Designing a minibinder for a bacterial peptidoglycan-associated protein

A tryptophan, the largest of the side chains, marks one end of this site on a bacterial peptidoglycan-associated protein. Its helix also carries a tyrosine and several charged residues, with loops and a strand nearby. All structures and binding effects described here are computed, and none has been measured.

Target sequence: MPPEAAPAQEVPAPVGDFAGVPEPDESIDMSDIDELNRRAQEEGWVRDAFFEYDQFALSANAREALSVSAGWLRKNPGVGLTVEGHCDERGTSQYNLALGERRAWSARQYLESLGIDSSRLRTMSFGEERPFAEGLNEAAWAKNRRAHLVLYKID

Starting binder, 87 residues: MKLTKEEKEDFAFFGFIALKEIKKKGLKTEEEKDKFADEFFKHGEMGKIYREYKKENGLKLPLDLAAELDIVNKKDAEEVLDYFKKQ

Structure prediction before any mutation:
């Protein structure tokens, strides 16, 4: 349960659109998975795990992000998660495909160790093919080295 | 030429992915497979391991192991990792 800071005072006593989505997660609308994913990332309900160059071991920060995400997943059992592995562009595309898969596996295994049922978890890798940031510099590369968490409806 | 158990398992994981790409691309001859593996493992920490293994043990130790296990679907990566964890 996150602290309830913002919402109670959301100045917008729904003045407009709101996106009428309130407080974290008490009434998540599952009919629009794209919006759910946007909100989950924006609100910090699920957080991507980031990696160092050529690494797939989970740092403390990565484990913390996955723990937050696992907490949310436990509260929302009708939701599954695809863990997408991503890399910066250094290296060959085929090597990065494997590195991405290994990163996704690291994150998946950790989520399972936190009690998320394996039937709710999928992995895939995009290697370097879907960058989150463009640029041949560490700022862009750091954003691209991640296990990206994408929600889906289990049915 | 000592790799930790974890390094061997990780290298086998990458080798398995390389083998899946080899099969997907229809590469048949050893020359084609060697050329692909050299490019696949060109960079990174697994590339360093690949080159050392190749120099000391001949080609494709992890690719040979994965091929010997005849693993061809997406579940295979989990099985390969589990196999090496038991070693």
């Amino acid at each position: 349960m996150p602290p309830e800071a913002a919402p109670a005072q959301e100045v917008p006593a729904p003045v407009g659109d709101f996106a009428g989505v309130p407080e974290p997660d008490e009434s998540i609308d599952m009919s629009d998975i794209d919006e759910l994913n946007r909100r989950a990332q924006e609100e910090g309900w699920v957080r991507d795990a980031f990696f160092e160059y050529d690494q797939f071991a989970l740092s403390a920060n990565a484990r913390e992000a996955l723990s937050v995400s696992a907490g949310w997943l436990r509260k929302n059992p009708g939701v599954g998660l695809t863990v997408e592995g991503h890399c910066d562009e250094r290296g060959t595309s085929q090597y990065n495909l494997a590195l991405g898969e290994r990163r996704a596996w690291s994150a998946r295994q950790y989520l399972e160790s936190l009690g998320i049922d394996s039937s709710r978890l999928r992995t895939m890798s995009f290697g370097e093919e879907r960058p989150f940031a463009e640029g041949l510099n560490e700022a862009a590369w750091a954003k691209n080295r991640r296990a990206h968490l994408v929600l889906y409806k289990i049915d | 030429m000592k790799l930790t158990k974890e390094e061997k398992e990780d290298f086998a994981f990458f080798g398995f992915i390389a083998l899946k790409e080899i099969k997907k691309k229809g590469l048949k001859t050893e020359e084609e497979k060697d050329k692909f593996a050299d490019e696949f493992f060109k960079h990174g920490e697994m590339g360093k391991i690949y080159r050392e293994y190749k120099k000391e043990n001949g080609l494709k130790l992890p690719l040979d192991l994965a091929a010997e296990l005849d693993i061809v679907n997406k579940k295979d990566a989990e099985e390969v990792l589990d196999y090496f964890k038991k070693q």

The binder begins with its first helix lying across target Y95, A98, R102 and W105, while its second, third and fifth helices touch the flanks. Replacements are always in the binder. Each design is made from, and compared with, the reference: the best design so far, initially the starting binder.

1. What does F13N+F14W+E21R+E78D do? The combination is predicted to be harmful, and no reliable pose emerges. In the binder's first helix, F13 lies against target E101, R102 and W105, while F14 nestles among F56, Y95, A98, L99 and R102. Shrinking one ring and enlarging the other may spoil this fit. The reference stays.

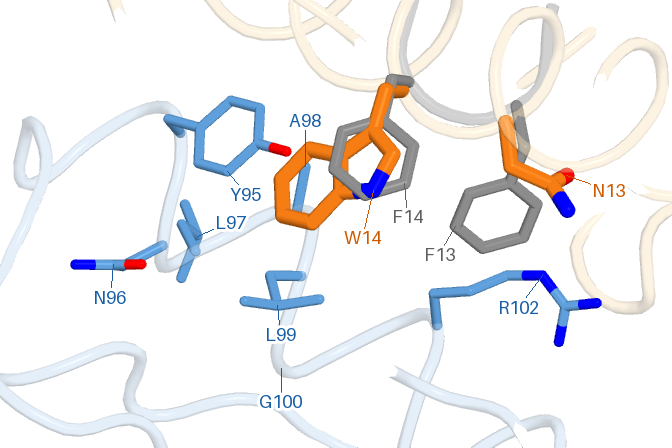
F14W and F13N near target Y95, A98, L99 and R102, overlaid on the earlier pose, with old side chains gray, new ones orange and target residues blue. Throughout, dashed lines are the polar contacts of just the one model drawn; the discussion ignores those that don't recur across predictions.

2. How does D10F+H43M+E78W fare? It is predicted to be deleterious and is set aside, its placement uncertain. Binder D10 and E78 form salt bridges with target R102 and R108, respectively. Aromatic rings can stack against arginine but cannot supply an opposite charge, which may explain the result.

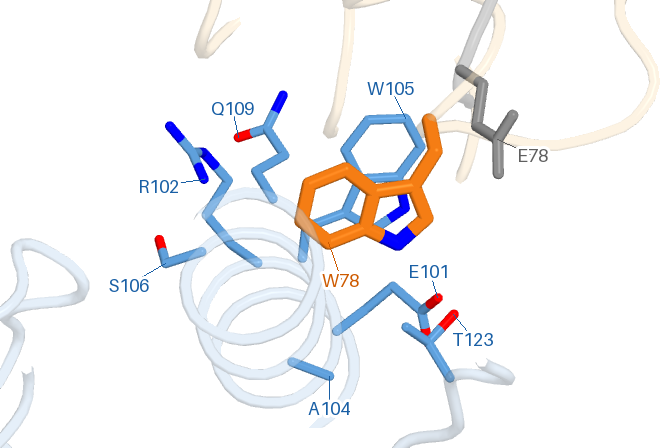
E78W near target E101, R102 and W105, overlaid on the earlier pose.

3. What follows from D10M+F14G+G44F? A harmful effect is predicted, with no dependable pose, so the reference holds. Glycine removes the binder's F14 ring and tends to loosen a helix, while methionine cannot pair with target R102 as D10 does. G44F also adds bulk to a loop that only grazes the target.

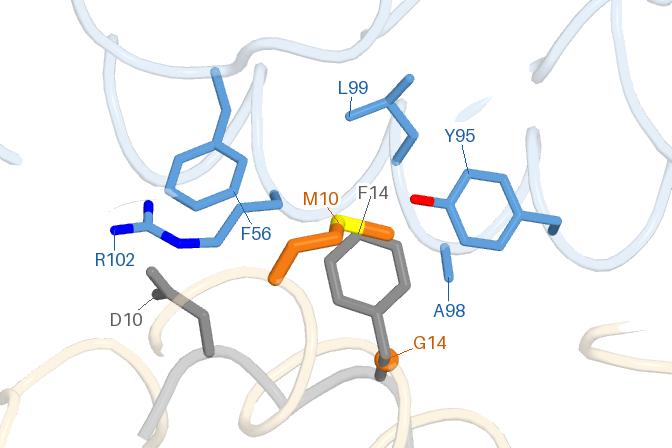
F14G and D10M with target F56, Y95, A98, L99 and R102.

4. And F13L+E39Y+G47S? This design is predicted to be deleterious and is dropped. Its position on the target is unresolved. Leucine keeps binder position 13 hydrophobic but lacks a flat face to lay against target R102 and W105. The other replacements alter contacts at target T92 and Y95, so the cause is unclear.

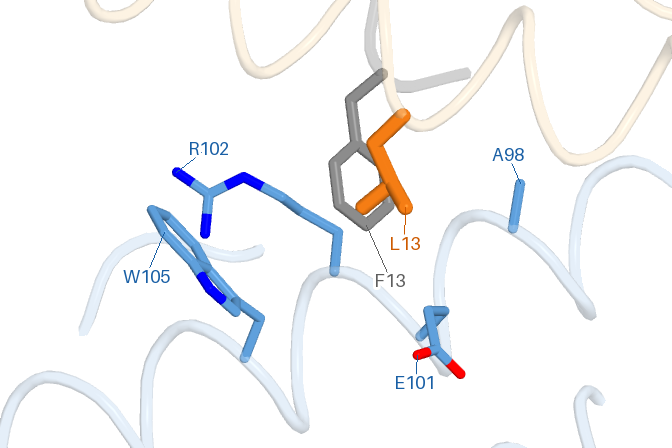
F13L with target A98, E101, R102 and W105.

5. What happens with F14Y+E21Y+K85E? The set is predicted to be harmful, lacks a convincing pose and is not kept. Binder E21 and K85 only brush the target, whereas F14 is closely surrounded. Tyrosine's hydroxyl may find neither room nor a partner beside target A98 and L99.

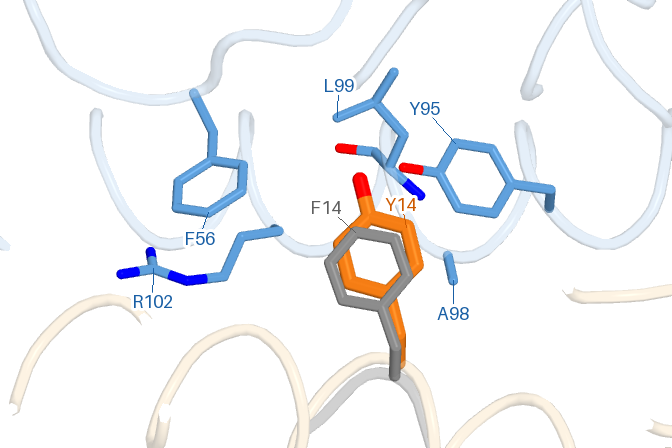
F14Y near target F56, Y95, A98, L99 and R102, overlaid on the earlier pose.

6. Where does F13K+I17N+F40I+A77V lead? It is predicted to be deleterious, and the reference stands. No arrangement is modelled reliably. Binder I17 and F40 both cover target A98, whose small methyl group suits hydrophobic neighbors. These replacements plausibly weaken that cover while bringing a positive lysine near target R102.

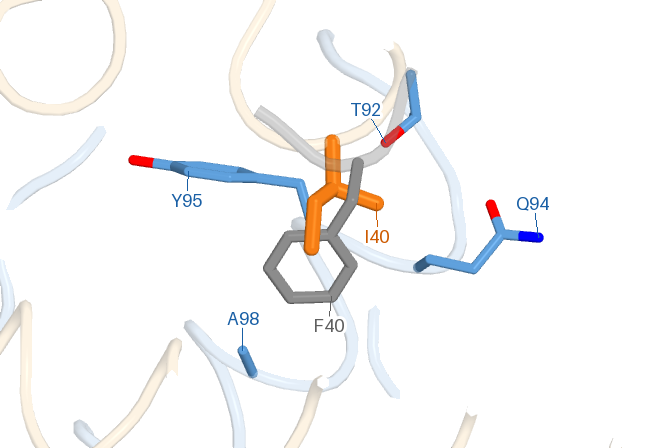
F40I near target T92, Q94, Y95 and A98, overlaid on the earlier pose.

7. What is the effect of K25M+F36M+M46F+A77L? Together they are predicted to be harmful and are discarded, with the pose in doubt. Binder F36 rests on target Q94, and M46, in the third helix, on target Y95. Flexible methionine can mold itself to a tyrosine ring in a way that rigid phenylalanine may not.

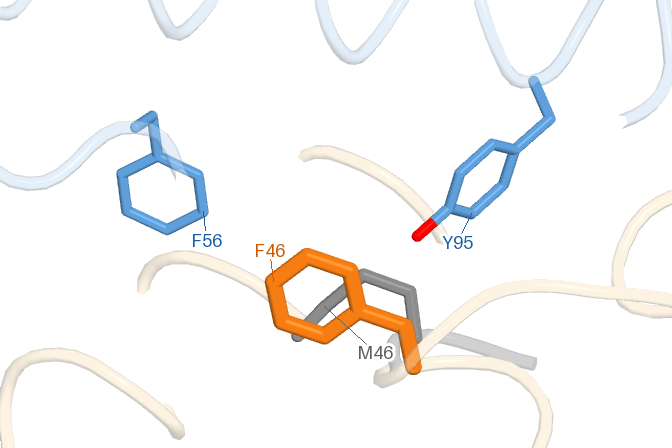
M46F with target F56 and Y95.

8. How does F13N+K25R+L81I compare? The prediction is deleterious, without a settled pose, and nothing carries forward. Binder F13 and L81 both touch target W105. Small, polar asparagine and a differently branched isoleucine could leave that broad ring poorly covered.

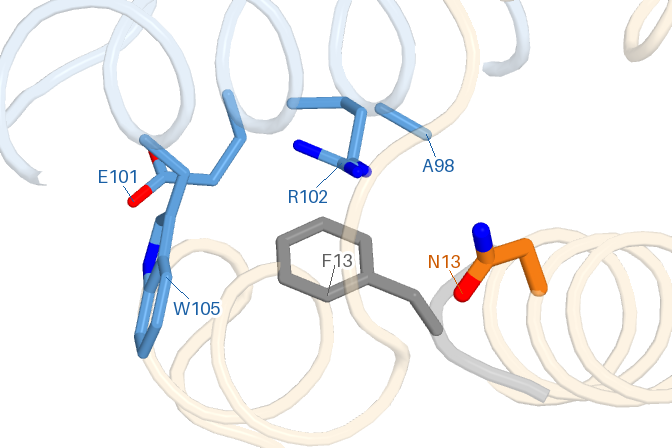
F13N near target A98, E101, R102 and W105, overlaid on the earlier pose.

9. What about F16Y+E39K+E45I? These replacements are predicted to be harmful, so the reference remains. Binder E45 hydrogen-bonds through its backbone to target D54, although their negative charges sit close together. Isoleucine removes that repulsion, and E39K reverses a charge beside target T92. With no trustworthy new pose, the contacts do not explain the loss.

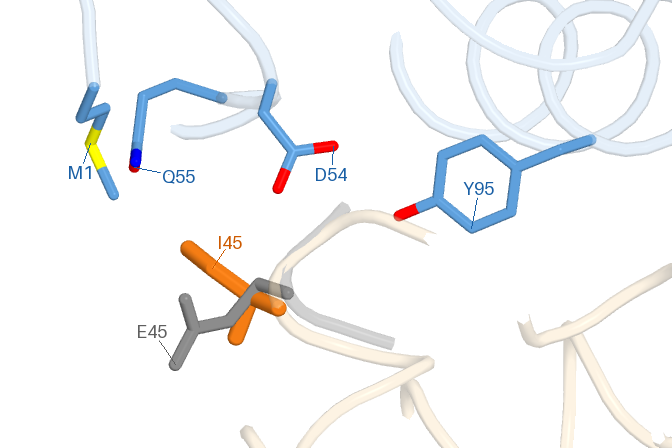
E45I with target D54, Q55 and Y95.

10. What comes of K25L+F40L+V72L+Y83F? The design is predicted to be deleterious, cannot be placed with confidence and is left behind. Of these binder residues, only F40, in the second helix, has substantial target contact. Leucine may be too small to span target Q94, Y95 and A98 as the ring does.

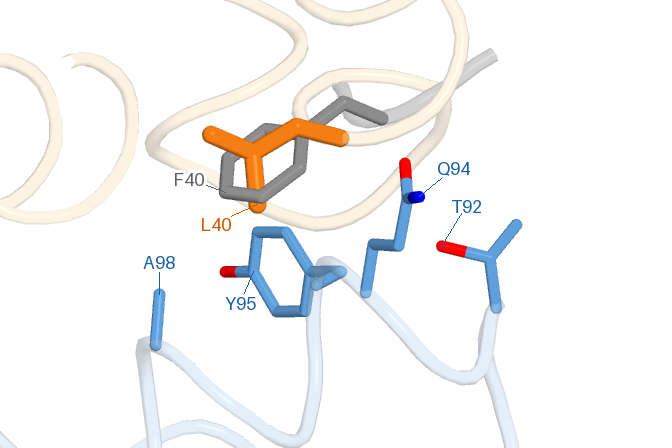
F40L with target T92, Q94, Y95 and A98.

11. How does I17E+F36Y+F40Q turn out? It is predicted to be harmful, and the reference is unchanged. The pose becomes uncertain. Binder I17 and F40 give way to polar side chains, which would be costly to shield from water against target A98. F36Y adds a hydroxyl near target Q94, with no separable effect.

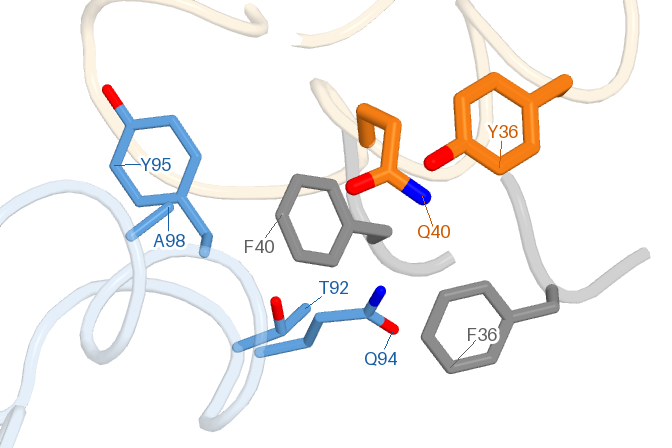
F40Q and F36Y with target T92, Q94, Y95 and A98.

12. What does A18G+E39K+M46L+I71K bring? A deleterious effect is predicted, with no firm pose, and the design is dropped. Branched leucine may not follow target Y95 as binder M46 does. A18 and I71 make no lasting target contact, so replacing them might instead disturb the binder's own helices.

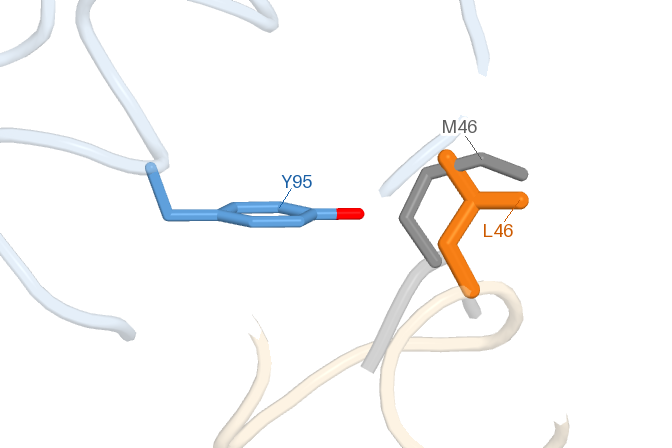
M46L with target Y95.

13. What happens with E9K+A18L+H43Q? The set is predicted to be beneficial and becomes the reference. Binder Q43, in a loop, touches target G91 just as histidine does, and positions 9 and 18 have no consistent target contact before or after. These contacts do not explain the gain, though L18 might help the binder's internal packing.

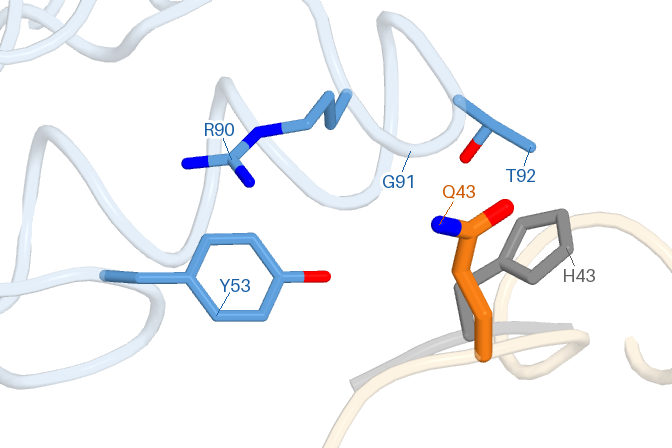
H43Q with target R90, G91 and T92.

14. How does F13E+F14M+E45Q fare? It is predicted to be strongly deleterious, with no credible pose, and the reference from design 13 stays. Binder F13 and F14 both lose their rings, probably giving up much of the packing around target R102. Glutamate at position 13 would also lie near the like-charged target E101.

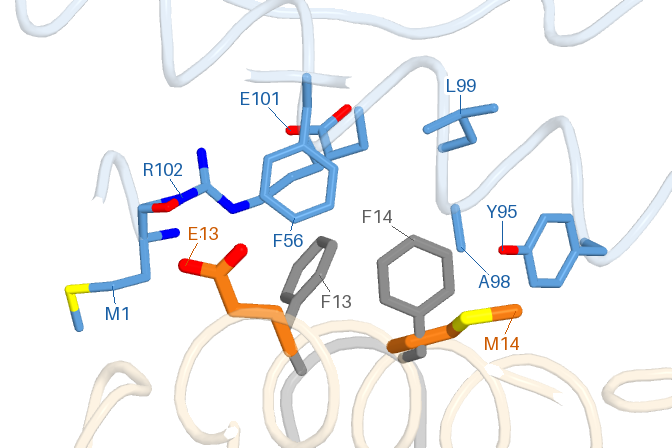
F14M and F13E near target F56, Y95, E101 and R102, overlaid on the earlier pose.

15. What follows from D10N+E45V+V80I? This combination is predicted to be helpful, and all three replacements carry forward. Binder N10 still touches target F56 and trades the salt bridge with R102 for a hydrogen bond. V45 keeps the backbone bond to target D54 without a negative charge, and the larger I80 reaches target W105. Elsewhere, binder E79, Y83 and F40 pick up target W105, T123 and A98, respectively, while F14 loses F56 and F40 loses Y95. Closer packing by the fifth helix may contribute, but no replacement is isolated.

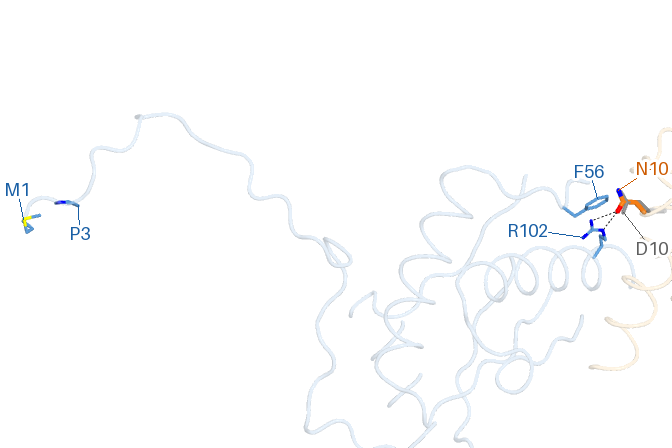
D10N with target F56 and R102.

16. And E21L+F36Y+R51Q+E52K? The design is predicted to be beneficial and takes over as the reference. Binder positions 21 and 36 now only skim target L97 and Q94, and positions 51 and 52 stay clear of the target. Binder F14 regains target F56 and F40 regains Y95, while K42, Q43 and E79 lose their packing on T92, G91 and W105. The gain may reflect better seating of the central rings. F36Y also appears in design 11, so it cannot explain both outcomes alone.

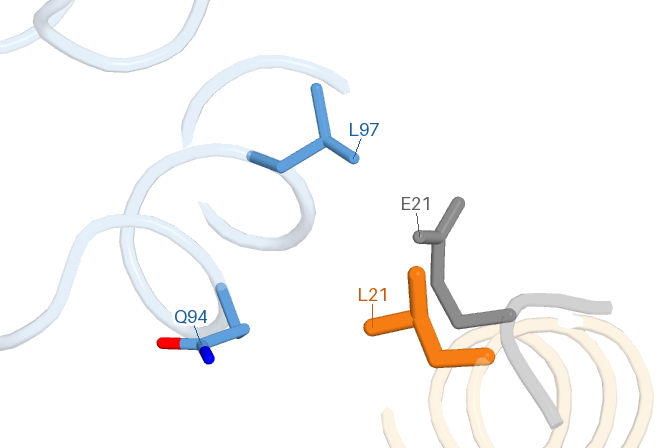
E21L with target Q94 and L97.

17. What does M46L+A77D+I80Y+Y83F do? It is predicted to be very harmful, has no reliable placement and is not adopted. In the reference, binder Y83 packs against target E101, W105 and T123, hydrogen-bonding to T123 and to E101, including its backbone. Phenylalanine lacks the hydroxyl for such bonds. Tyrosine at position 80 may crowd target W105, and M46L again alters the contact with Y95.

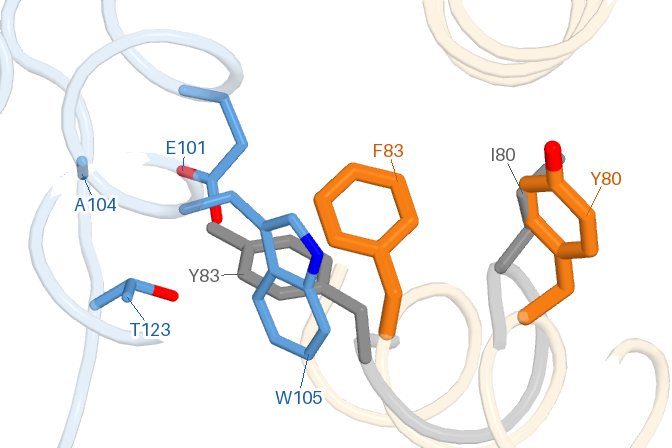
Y83F and I80Y with target E101, A104, W105 and T123.

18. How does E39Y+F40Y+M46L+E79M compare? A strongly deleterious effect is predicted, the pose is unresolved and the reference holds. Binder E39 and E79 make only glancing contact, but F40 and M46 both press on target Y95. An added hydroxyl on one and a branch on the other may disrupt that shared fit.

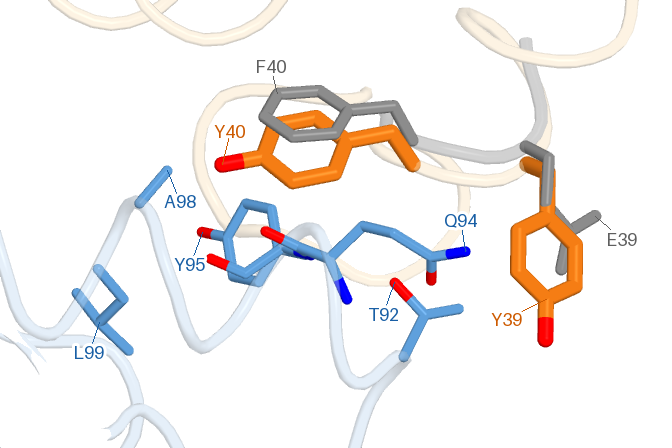
F40Y and E39Y near target T92, Q94, Y95 and A98, overlaid on the earlier pose.

The best design overall is design 16, which carries E9K+D10N+A18L+E21L+F36Y+H43Q+E45V+R51Q+E52K+V80I. It is predicted to bind far better than the starting binder, and its interface is modelled with confidence.

Final sequence: MKLTKEEKKNFAFFGFILLKLIKKKGLKTEEEKDKYADEFFKQGVMGKIYQKYKKENGLKLPLDLAAELDIVNKKDAEEILDYFKKQ

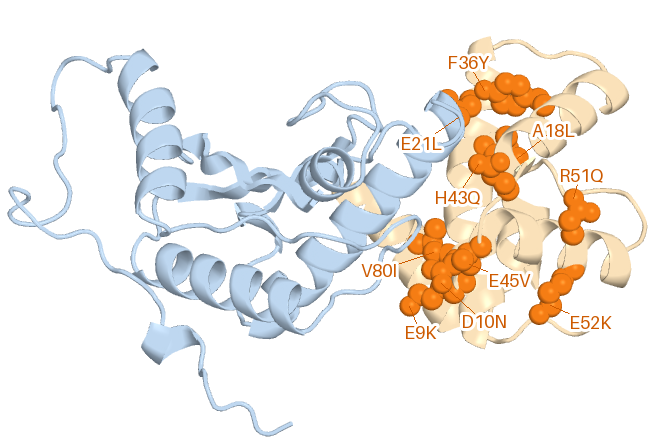
The whole final complex, with the target pale blue, the binder pale orange and side chains that differ from the start as orange spheres.

What does this target want from a binder? The predictions favor a hydrophobic center: phenylalanine at binder position 13 against target E101, R102 and W105, at 14 among F56, Y95, A98, L99 and R102, and at 40 across Q94, Y95 and A98. Binder I17 covers target A98 and E101, and flexible M46 lies on Y95. Every design altering any of these residues is predicted to be worse, though always with other replacements present.

Around that center, the predictions favor binder I80 and K9 against target W105, a polar residue such as N10 that can bond to R102, and Y83 with its hydroxyl available to E101 and T123. Binder Q87 also hydrogen-bonds to target E101, while the backbones of V45 and K86 bond to target D54 and R108. Removing the charge at position 45 is no guarantee, since isoleucine and glutamine both appear in poorer designs.

The predictions weigh against resizing the central rings, making them or I17 polar, exchanging M46 for leucine or phenylalanine, and putting a hydrophobic residue at position 10. They favor keeping the center intact and adjusting its rim and the helices behind it.